The target is a putative phage cell wall peptidase of the NlpC/P60 family from Alphaproteobacteria, and the binder is a 75-residue minibinder.

Target sequence: MRRGKRATAHVTARVQARVRALAEARRWIGTPYGHQASCLGAGCDCLGLIRGIWRTLYGQEAQTVPPYGPDVAGTPLAEALMAAVCAHFVEIDKDSPRPGDVLLFADRPGGTARHCAVLSQRDRIIHAYWRRSVVETALTPWWQRRLVAAFAFPDLPPAEPREEMTWPNLS

Starting binder: MTIKDLIDEKKGRLMFNLKFLASGAEIDNFIEKMKKDLKKELDDVEDENEKEALKNLEKEIEELRKEVKELKKKQ

Structure prediction before any mutation:
């Protein structure tokens, strides 16, 4: 009995997180690209988009993001991206992502993640294009072959429940 | 694959690769390959609206090459 009720609560909370994450990602469309920035309407990079959505959902930065330079050697952004996502997000089956999930892409099939996007529809993604802006584009076969991981935003805290919820202090 | 999907794919590849290419020679080589492929696509397309879309992409590619080389030269 408690297991079934707990599982239903987690499914509902994850659906809510995905819905809110996608709605927020759509608000960011048109935000100009800015390296290491995360300011709605003023600037963001691919990680900055994810950070902005996180702040809206949870009210605070997930972690301090250390400075990273231009990706000339190809590693600093990838390390920061993977570290932040692995530390704070729920890994999901990359073959079954849902709208609102974060997709990580490598520069080549099987490579290290260097770009991230939010799945907006079955075949479309929202992401920050370097030197352009946040846009929604097709999730083409070129991107699909380079998809290396997928993550969901963690469950939102429950609304102020009273009668049905008996476990203490979820937050 | 529709022409719109093709354009989206080329834009994605363009922006992704140009971010990580280090030298002017690498940028030029990548851009020339993209332009060659685009020219082949143009030769096979008969619809005028689709031709115009591919020509606009070609113009955008060349403008972006200039912008990226200018930016990286100042670094």
């Amino acid at each position: 009995m408690r297991r079934g009720k707990r599982a239903t609560a987690h499914v509902t909370a994850r659906v809510q997180a995905r819905v809110r994450a996608l709605a927020e990602a759509r608000r960011w469309i048109g935000t100009p690209y800015g390296h290491q920035a995360s300011c709605l309407g003023a600037g963001c990079d691919c990680l900055g988009l994810i950070r902005g959505i996180w702040r809206t959902l949870y009210g605070q930065e997930a972690q301090t993001v250390p400075p990273y330079g231009p990706d000339v050697a190809g590693t600093p952004l990838a390390e920061a991206l993977m570290a932040a996502v692995c530390a704070h997000f729920v890994e999901i089956d990359k073959d079954s992502p849902r709208p609102g999930d974060v997709l990580l892409f490598a520069d080549r099939p099987g490579g290290t993640a260097r770009h991230c996007a939010v799945l907006s529809q079955r075949d479309r993604i929202i992401h920050a294009y370097w030197r352009r802006s946040v846009v929604e584009t097709a999730l083409t076969p070129w991107w699909q072959r380079r998809l290396v991981a997928a993550f969901a935003f963690p469950d939102l805290p429950p609304a102020e429940p009273r009668e049905e919820m008996t476990w203490p202090n979820l937050s | 694959m529709t022409i719109k999907d093709l354009i989206d794919e080329k834009k994605g590849r363009l922006m992704f690769n140009l971010k990580f290419l280090a030298s002017g020679a690498e940028i030029d080589n990548f851009i020339e390959k993209m332009k060659k492929d685009l020219k082949k696509e143009l030769d096979d397309v008969e619809d005028e609206n689709e031709k115009e879309a591919l020509k606009n992409l070609e113009k955008e590619i060349e403008e972006l090459r200039k912008e990226v080389k200018e930016l990286k030269k100042k670094q």

Every structure and every change in binding described here is computed by a model; none of it has been measured.

The first step makes two substitutions in the starting design, which is the first parent: F16N in helix 1 and L71M in helix 3. In the parent, binder F16 sits among target A106, D107, H115, W142 and W143, while binder L71 lies against target W130 and R131. Together the substitutions are predicted to destabilize the complex, so the parent stays. The model gives no pose for the variant that is reliable enough to read new contacts from. A likely reason is that N16 puts a small polar side chain where a large aromatic one had been covering two tryptophans, though L71M changes at the same time and could share the blame.

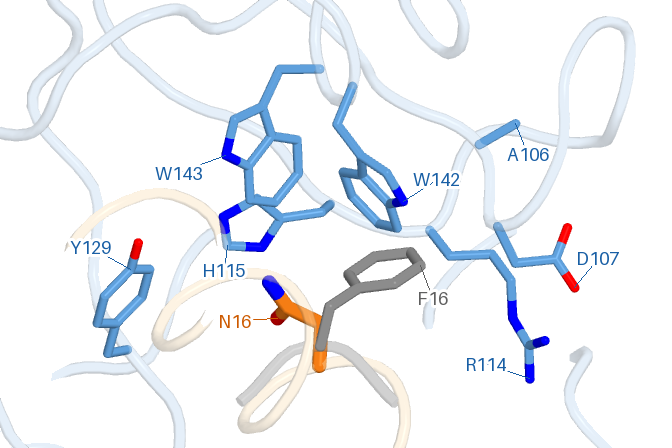
F16N, with the variant laid onto the earlier design's pose: old side chain in gray, new one in orange, and target residues including D107, H115, W142 and W143 in blue. The close-ups each come from a single predicted structure, whose polar contacts are dashed; the text goes by what most predictions agree on, which may be fewer bonds.

The next step pairs M1L, at the binder's N-terminal loop, with L64W in helix 3. M1 has no lasting contact with the target, and L64 only grazes target R132. Predicted affinity decreases, and the parent is kept. Again the new contacts can't be read with confidence. W64 is much bulkier than leucine, so it may not fit easily at this edge of the interface, but that is a guess from size alone.

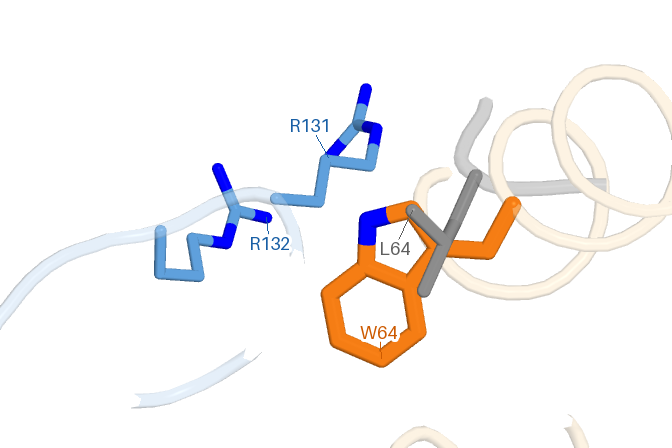
L64W in helix 3 of the binder, with target R131 and R132.

Now take E9D and N17I, both in helix 1. Binder E9 rests against target T140 in a loop, and binder N17 makes only slight contact with target W142. This pair is predicted to stabilize the complex, and both substitutions carry forward into a new parent. D9 keeps its contact with T140 and adds hydrogen bonds to target T140 and W143, while I17 now lies against target D107 and W142. The gain plausibly comes from a shorter acid that suits the polar contacts plus a greasier side chain beside a tryptophan. The two arrive together, so their shares can't be separated.

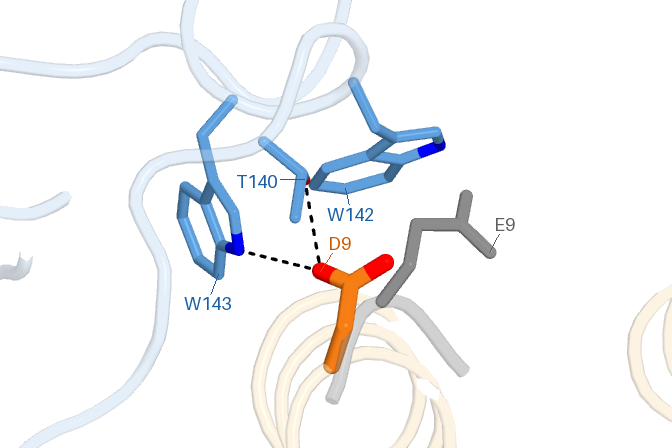
E9D in helix 1 of the binder, with target T140, W142 and W143.

On that parent, the next step tries E67D and V68K, neighbors in helix 3. Binder E67 forms a salt bridge with target R132, and binder V68 covers part of target W130. The pair is expected to hurt binding, so neither is kept. D67 and K68 both end up without a lasting target contact, and binder M15 also loses its contact with R132. Aspartate is one carbon shorter than glutamate, which may leave the acid short of the arginine, and lysine swaps a nonpolar surface for a charge beside a tryptophan.

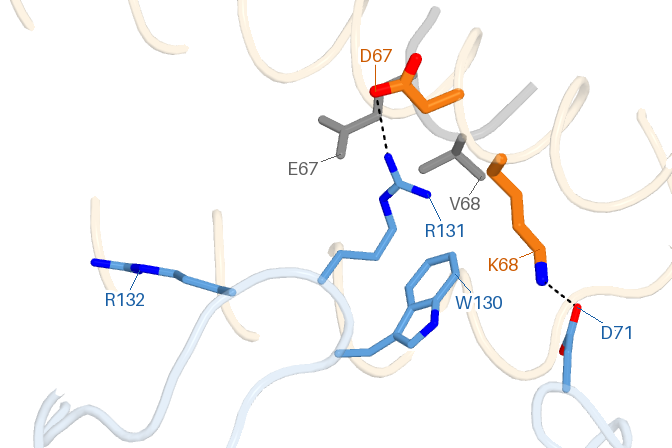
E67D and V68K in helix 3 of the binder, with target D71, W130, R131 and R132.

The following step makes four substitutions: R13A, M15F and F20S in helix 1, and D28I in helix 2. In the parent, R13 lies on target W142, M15 spans target Y129, W130, R131 and R132, and F20 touches target D107 and R114. D28 doesn't reach the target steadily. The set is predicted to destabilize the complex strongly, and the parent stands. No trustworthy pose comes out. Two of the changes, R13A and F20S, trade large side chains for small ones at contact positions, which probably costs buried surface; nothing here isolates M15F or D28I.

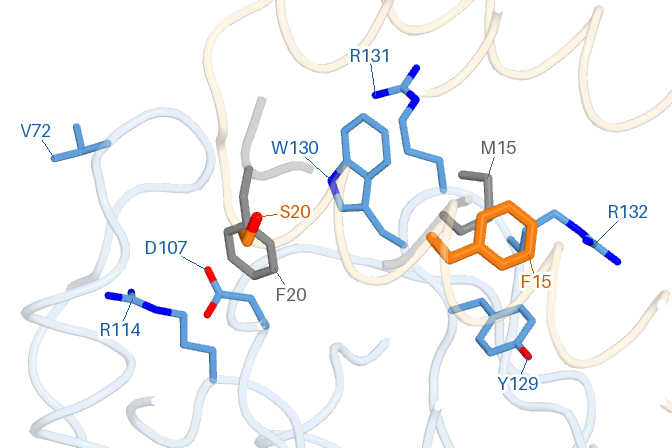
M15F and F20S in helix 1 of the binder, with target residues including D107, R114, Y129 and W130.

Next come D9E, which restores the starting residue at that position, and F16M. D9 has its hydrogen bonds to target T140 and W143, and F16 now touches target A106, D107, R114, H115, W142 and W143. Predicted affinity decreases sharply, and both are dropped. The modelled pose is too uncertain to show what replaces those contacts. Methionine is nonpolar but not aromatic, so hydrophobicity alone may not be enough at position 16; still, D9E could account for part of the loss.

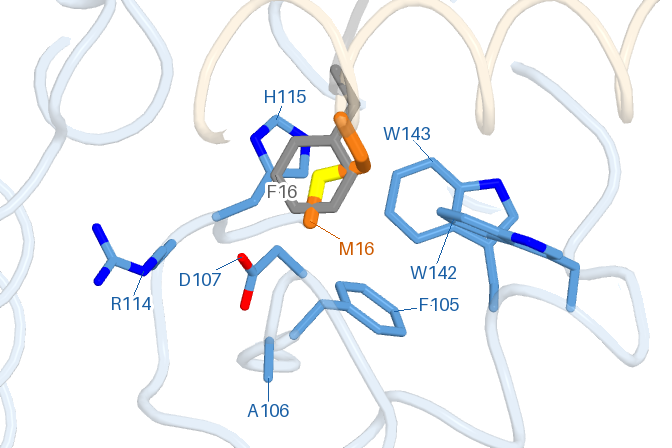
F16M in helix 1 of the binder, with target residues including D107, H115, W142 and W143.

The next step swaps charges along helix 1 with I17R and K19E. Binder I17 sits on target D107 and W142, while binder K19 hydrogen-bonds to target Y33 and lies on W130. The pair is predicted to destabilize the complex, so the parent is unchanged. R17 keeps W142 but loses D107, and F16 loses its contact with R114. E19 keeps the same partners K19 had. The visible losses therefore lie around position 17, where a long charged side chain seems a poorer match than isoleucine, although K19E isn't cleared by this test.

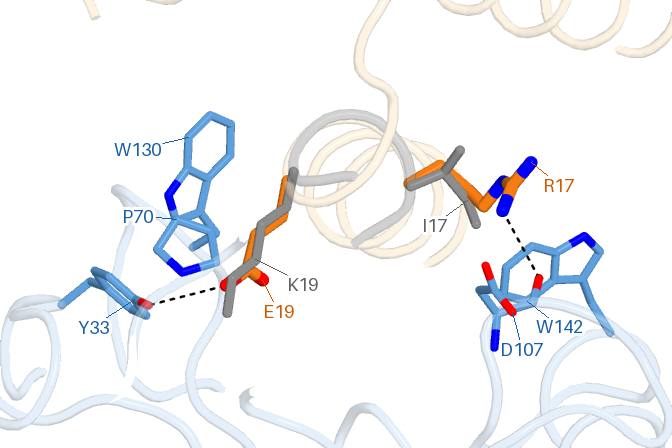
I17R and K19E in helix 1 of the binder, with target Y33, P70, D107, W130 and W142.

K11P and M15R are tried next, again in helix 1. K11 makes only a marginal contact with target Y129, whereas M15 covers Y129, W130, R131 and R132. This combination is expected to hurt binding badly, and it goes no further. The new contacts can't be resolved. Proline disrupts helices, and arginine brings positive charge toward target arginines, so either change offers a plausible reason and the step can't choose between them.

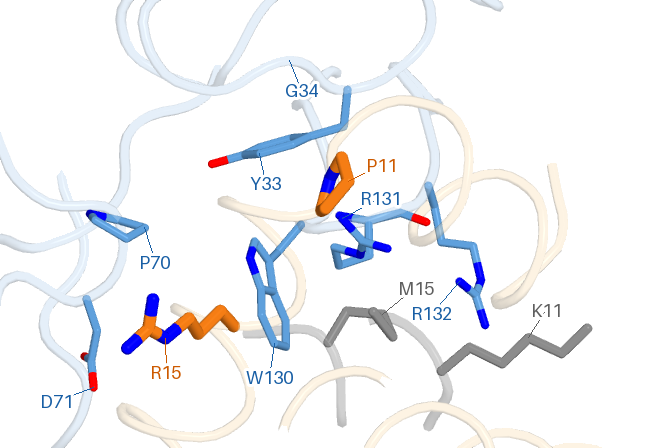
K11P and M15R, with the variant laid onto the earlier design's pose, near target residues including Y33, W130, R131 and R132.

Position 15 comes up again in the next step, as M15Q, alongside L64Y in helix 3. The parent's M15 still spans those four target residues, and L64 still only brushes R132. Predicted affinity decreases, and the parent remains. Q15 holds on to Y129 and R132 but gives up W130 and R131, while Y64 gains a fuller contact with R132. That gain evidently doesn't rescue the pair, and the likeliest cost is a polar side chain replacing a nonpolar one beside W130.

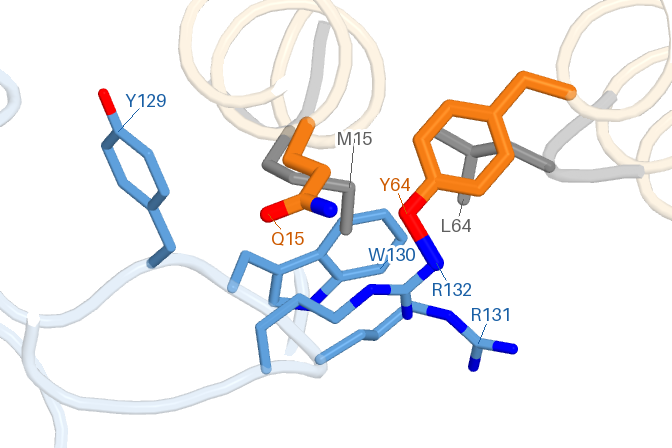
M15Q in helix 1 and L64Y in helix 3 of the binder, with target Y129, W130, R131 and R132.

The next step changes two adjacent acids in helix 1, D8S and D9H. D8 has slight contact with target Y129 and T137; D9 holds the hydrogen bonds to T140 and W143. The pair is predicted to destabilize the complex strongly, so both aspartates stay. With no dependable pose, the replacement contacts are unknown. Losing two negative charges, one of them on a residue that bonds the target, is a reasonable suspect.

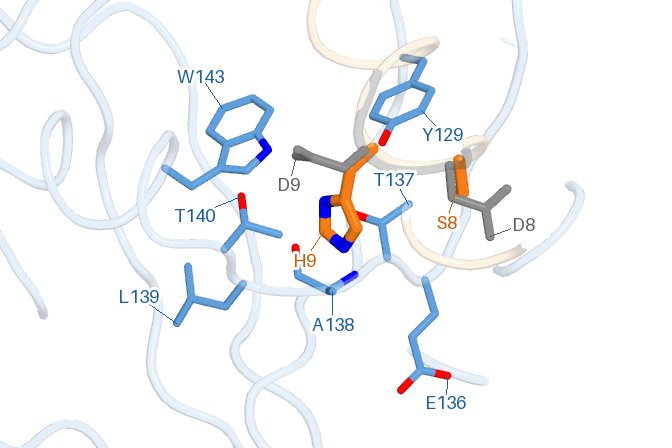
D8S and D9H, with the variant laid onto the earlier design's pose, near target residues including Y129, T137, T140 and W143.

Four helix 1 substitutions follow together: D9E, I17D, K19E and F20Y. Their parent residues touch, in order, T140 and W143; D107 and W142; Y33 and W130; and D107 and R114, all on the target. Predicted affinity drops steeply, and none is adopted. The new arrangement can't be read reliably. I17D places an acid where the parent residue touches target D107, so charge repulsion is one likely contributor, but four simultaneous changes leave the individual effects open.

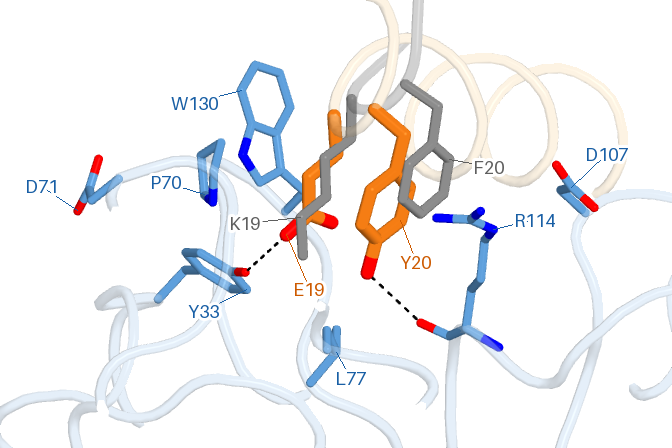
K19E and F20Y in helix 1 of the binder, with target residues including Y33, D71, D107, R114 and W130.

Next, K11L and R13Q. K11 barely meets target Y129, and R13 lies against target W142 without a hydrogen bond. The pair is predicted to stabilize the complex, and both substitutions join the parent. Q13 stays on W142 and adds a hydrogen bond to it, while L11 makes only light contact with Y129 and R132. The clearest new interaction is thus at position 13, where a neutral polar side chain appears to suit W142, though K11L may help too.

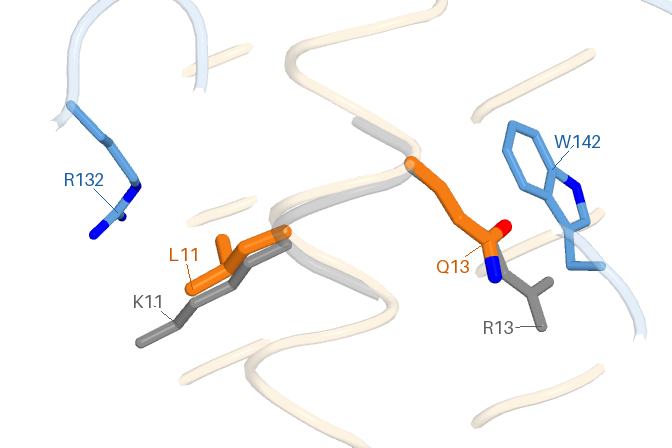
K11L and R13Q in helix 1 of the binder, with target R132 and W142.

G12A in helix 1 and M34I in helix 2 are next. G12 makes slight contact with target Y129 and W143; M34 has no steady target contact. The pair is expected to help, and it becomes part of the parent. A12 now sits firmly against Y129, while I34 still doesn't touch the target. Alanine adds a small nonpolar group and favors a helix more than glycine does, which fits the gain; any effect of M34I would have to come from something other than direct contact.

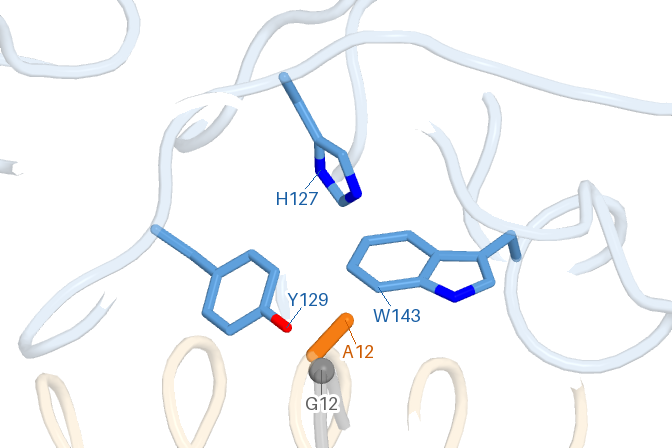
G12A in helix 1 of the binder, with target H127, Y129 and W143.

The next step tests F16S with K19R. In this parent, F16 touches F105, A106, D107, R114, H115, W142 and W143 on the target, and K19 now lies near target D71 and V72. The pair is predicted to destabilize the complex, so neither is retained. R19 forms a salt bridge with D71 and reaches W130, and binder Q13 and F30 pick up tryptophan contacts, yet S16 is left with only faint touches on H115, Y129 and W143. The small polar serine probably can't replace what the phenylalanine covers.

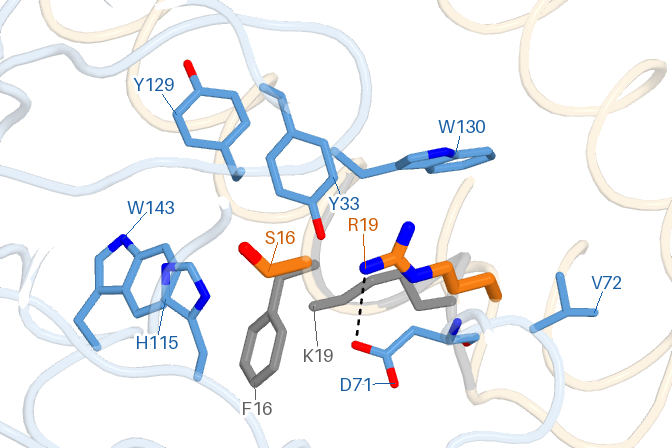
F16S and K19R in helix 1 of the binder, with target residues including D71, H115, W130 and W143.

D9N in helix 1 is then combined with L71E in helix 3. D9 still hydrogen-bonds to T140 and W143, and L71 lies on W130. Predicted affinity falls by a large margin, and the parent is kept. N9 still touches T140 but loses both hydrogen bonds; E71 gains a salt bridge with target R131 but leaves W130. Losing the negative charge at position 9 and the nonpolar contact at 71 are both plausible causes, and the new salt bridge doesn't make up for them.

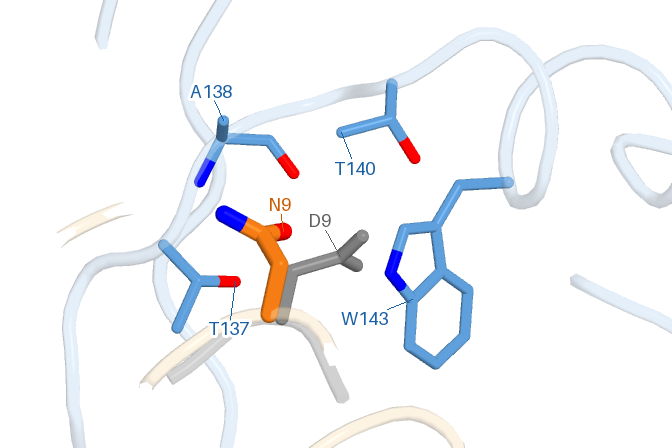
D9N in helix 1 of the binder, with target T137, A138, T140 and W143.

Another step brings K19E and F20L in helix 1 together with E41D and D44K in helix 2. K19 lies near D71 and V72, F20 on D107 and R114, and neither E41 nor D44 has a steady target contact. The set is predicted to stabilize the complex, and all four substitutions are carried forward. E19 hydrogen-bonds to Y33 and lies on W130, L20 keeps the contacts F20 had, and Q13 adds W143. Moving an acid away from D71 and onto Y33 and W130 may be part of the gain, but the helix 2 changes remain untouched by any contact-based explanation.

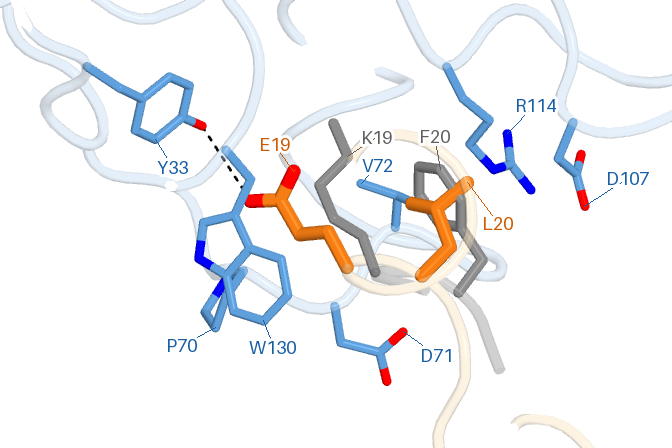
K19E and F20L in helix 1 of the binder, with target residues including Y33, D71, D107, R114 and W130.

That last parent is the best design overall, and its predicted affinity is far higher than that of the starting binder. It carries E9D, K11L, G12A, R13Q, N17I, K19E, F20L, M34I, E41D and D44K.

Best design: MTIKDLIDDKLAQLMFILELLASGAEIDNFIEKIKKDLKKDLDKVEDENEKEALKNLEKEIEELRKEVKELKKKQ

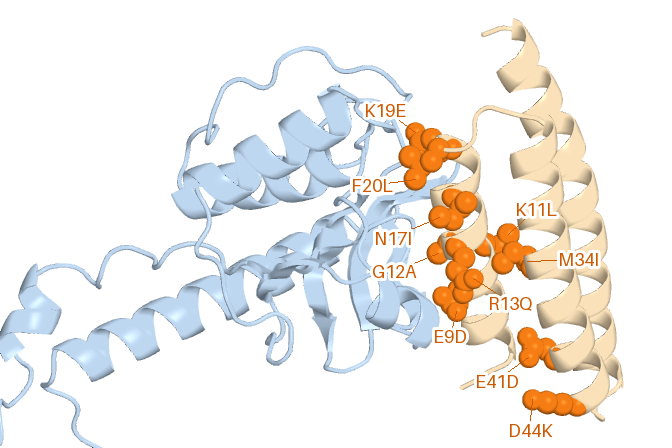
The whole complex, target in pale blue and binder in pale orange, with the side chains that differ from the start shown as orange spheres.

What does this target want from a binder? The predictions favor a helix 1 that lays nonpolar side chains over the target's aromatic residues, with a few well-placed polar groups. Position 16 is the broadest contact, and the predictions favor phenylalanine there: asparagine, methionine and serine all appear in losing combinations. Position 15 favors methionine over phenylalanine, arginine or glutamine, again with other changes present each time. Position 17 favors isoleucine beside D107 and W142, while arginine and aspartate come out in weaker designs.

Position 9 looks particular about its acid. Aspartate, with hydrogen bonds to T140 and W143, is favored, and glutamate, histidine and asparagine all appear in strongly losing sets. At position 13, glutamine on W142 and W143 is the best choice seen, and at 12 alanine does better than glycine in the one pair that tests it. Position 20 accepts leucine in a winning set, while serine and tyrosine occur only in losing ones. Glutamate at 19 is less settled: it loses in two combinations and wins in a third, so its value may depend on its neighbors.

Helix 3 supplies the second patch. The predictions favor glutamate at 67, facing the target's arginines, and nonpolar V68 and L71 against W130. Keep 64 as leucine unless there's a good reason to change it, since tryptophan and tyrosine both sit in losing pairs. Overall, avoid small or polar replacements at 16, added positive charge near R131 and R132, and giving up nonpolar cover on W130 for a new salt bridge. Most of these substitutions were tested in company, so they're best treated as strong starting guesses to retest one at a time.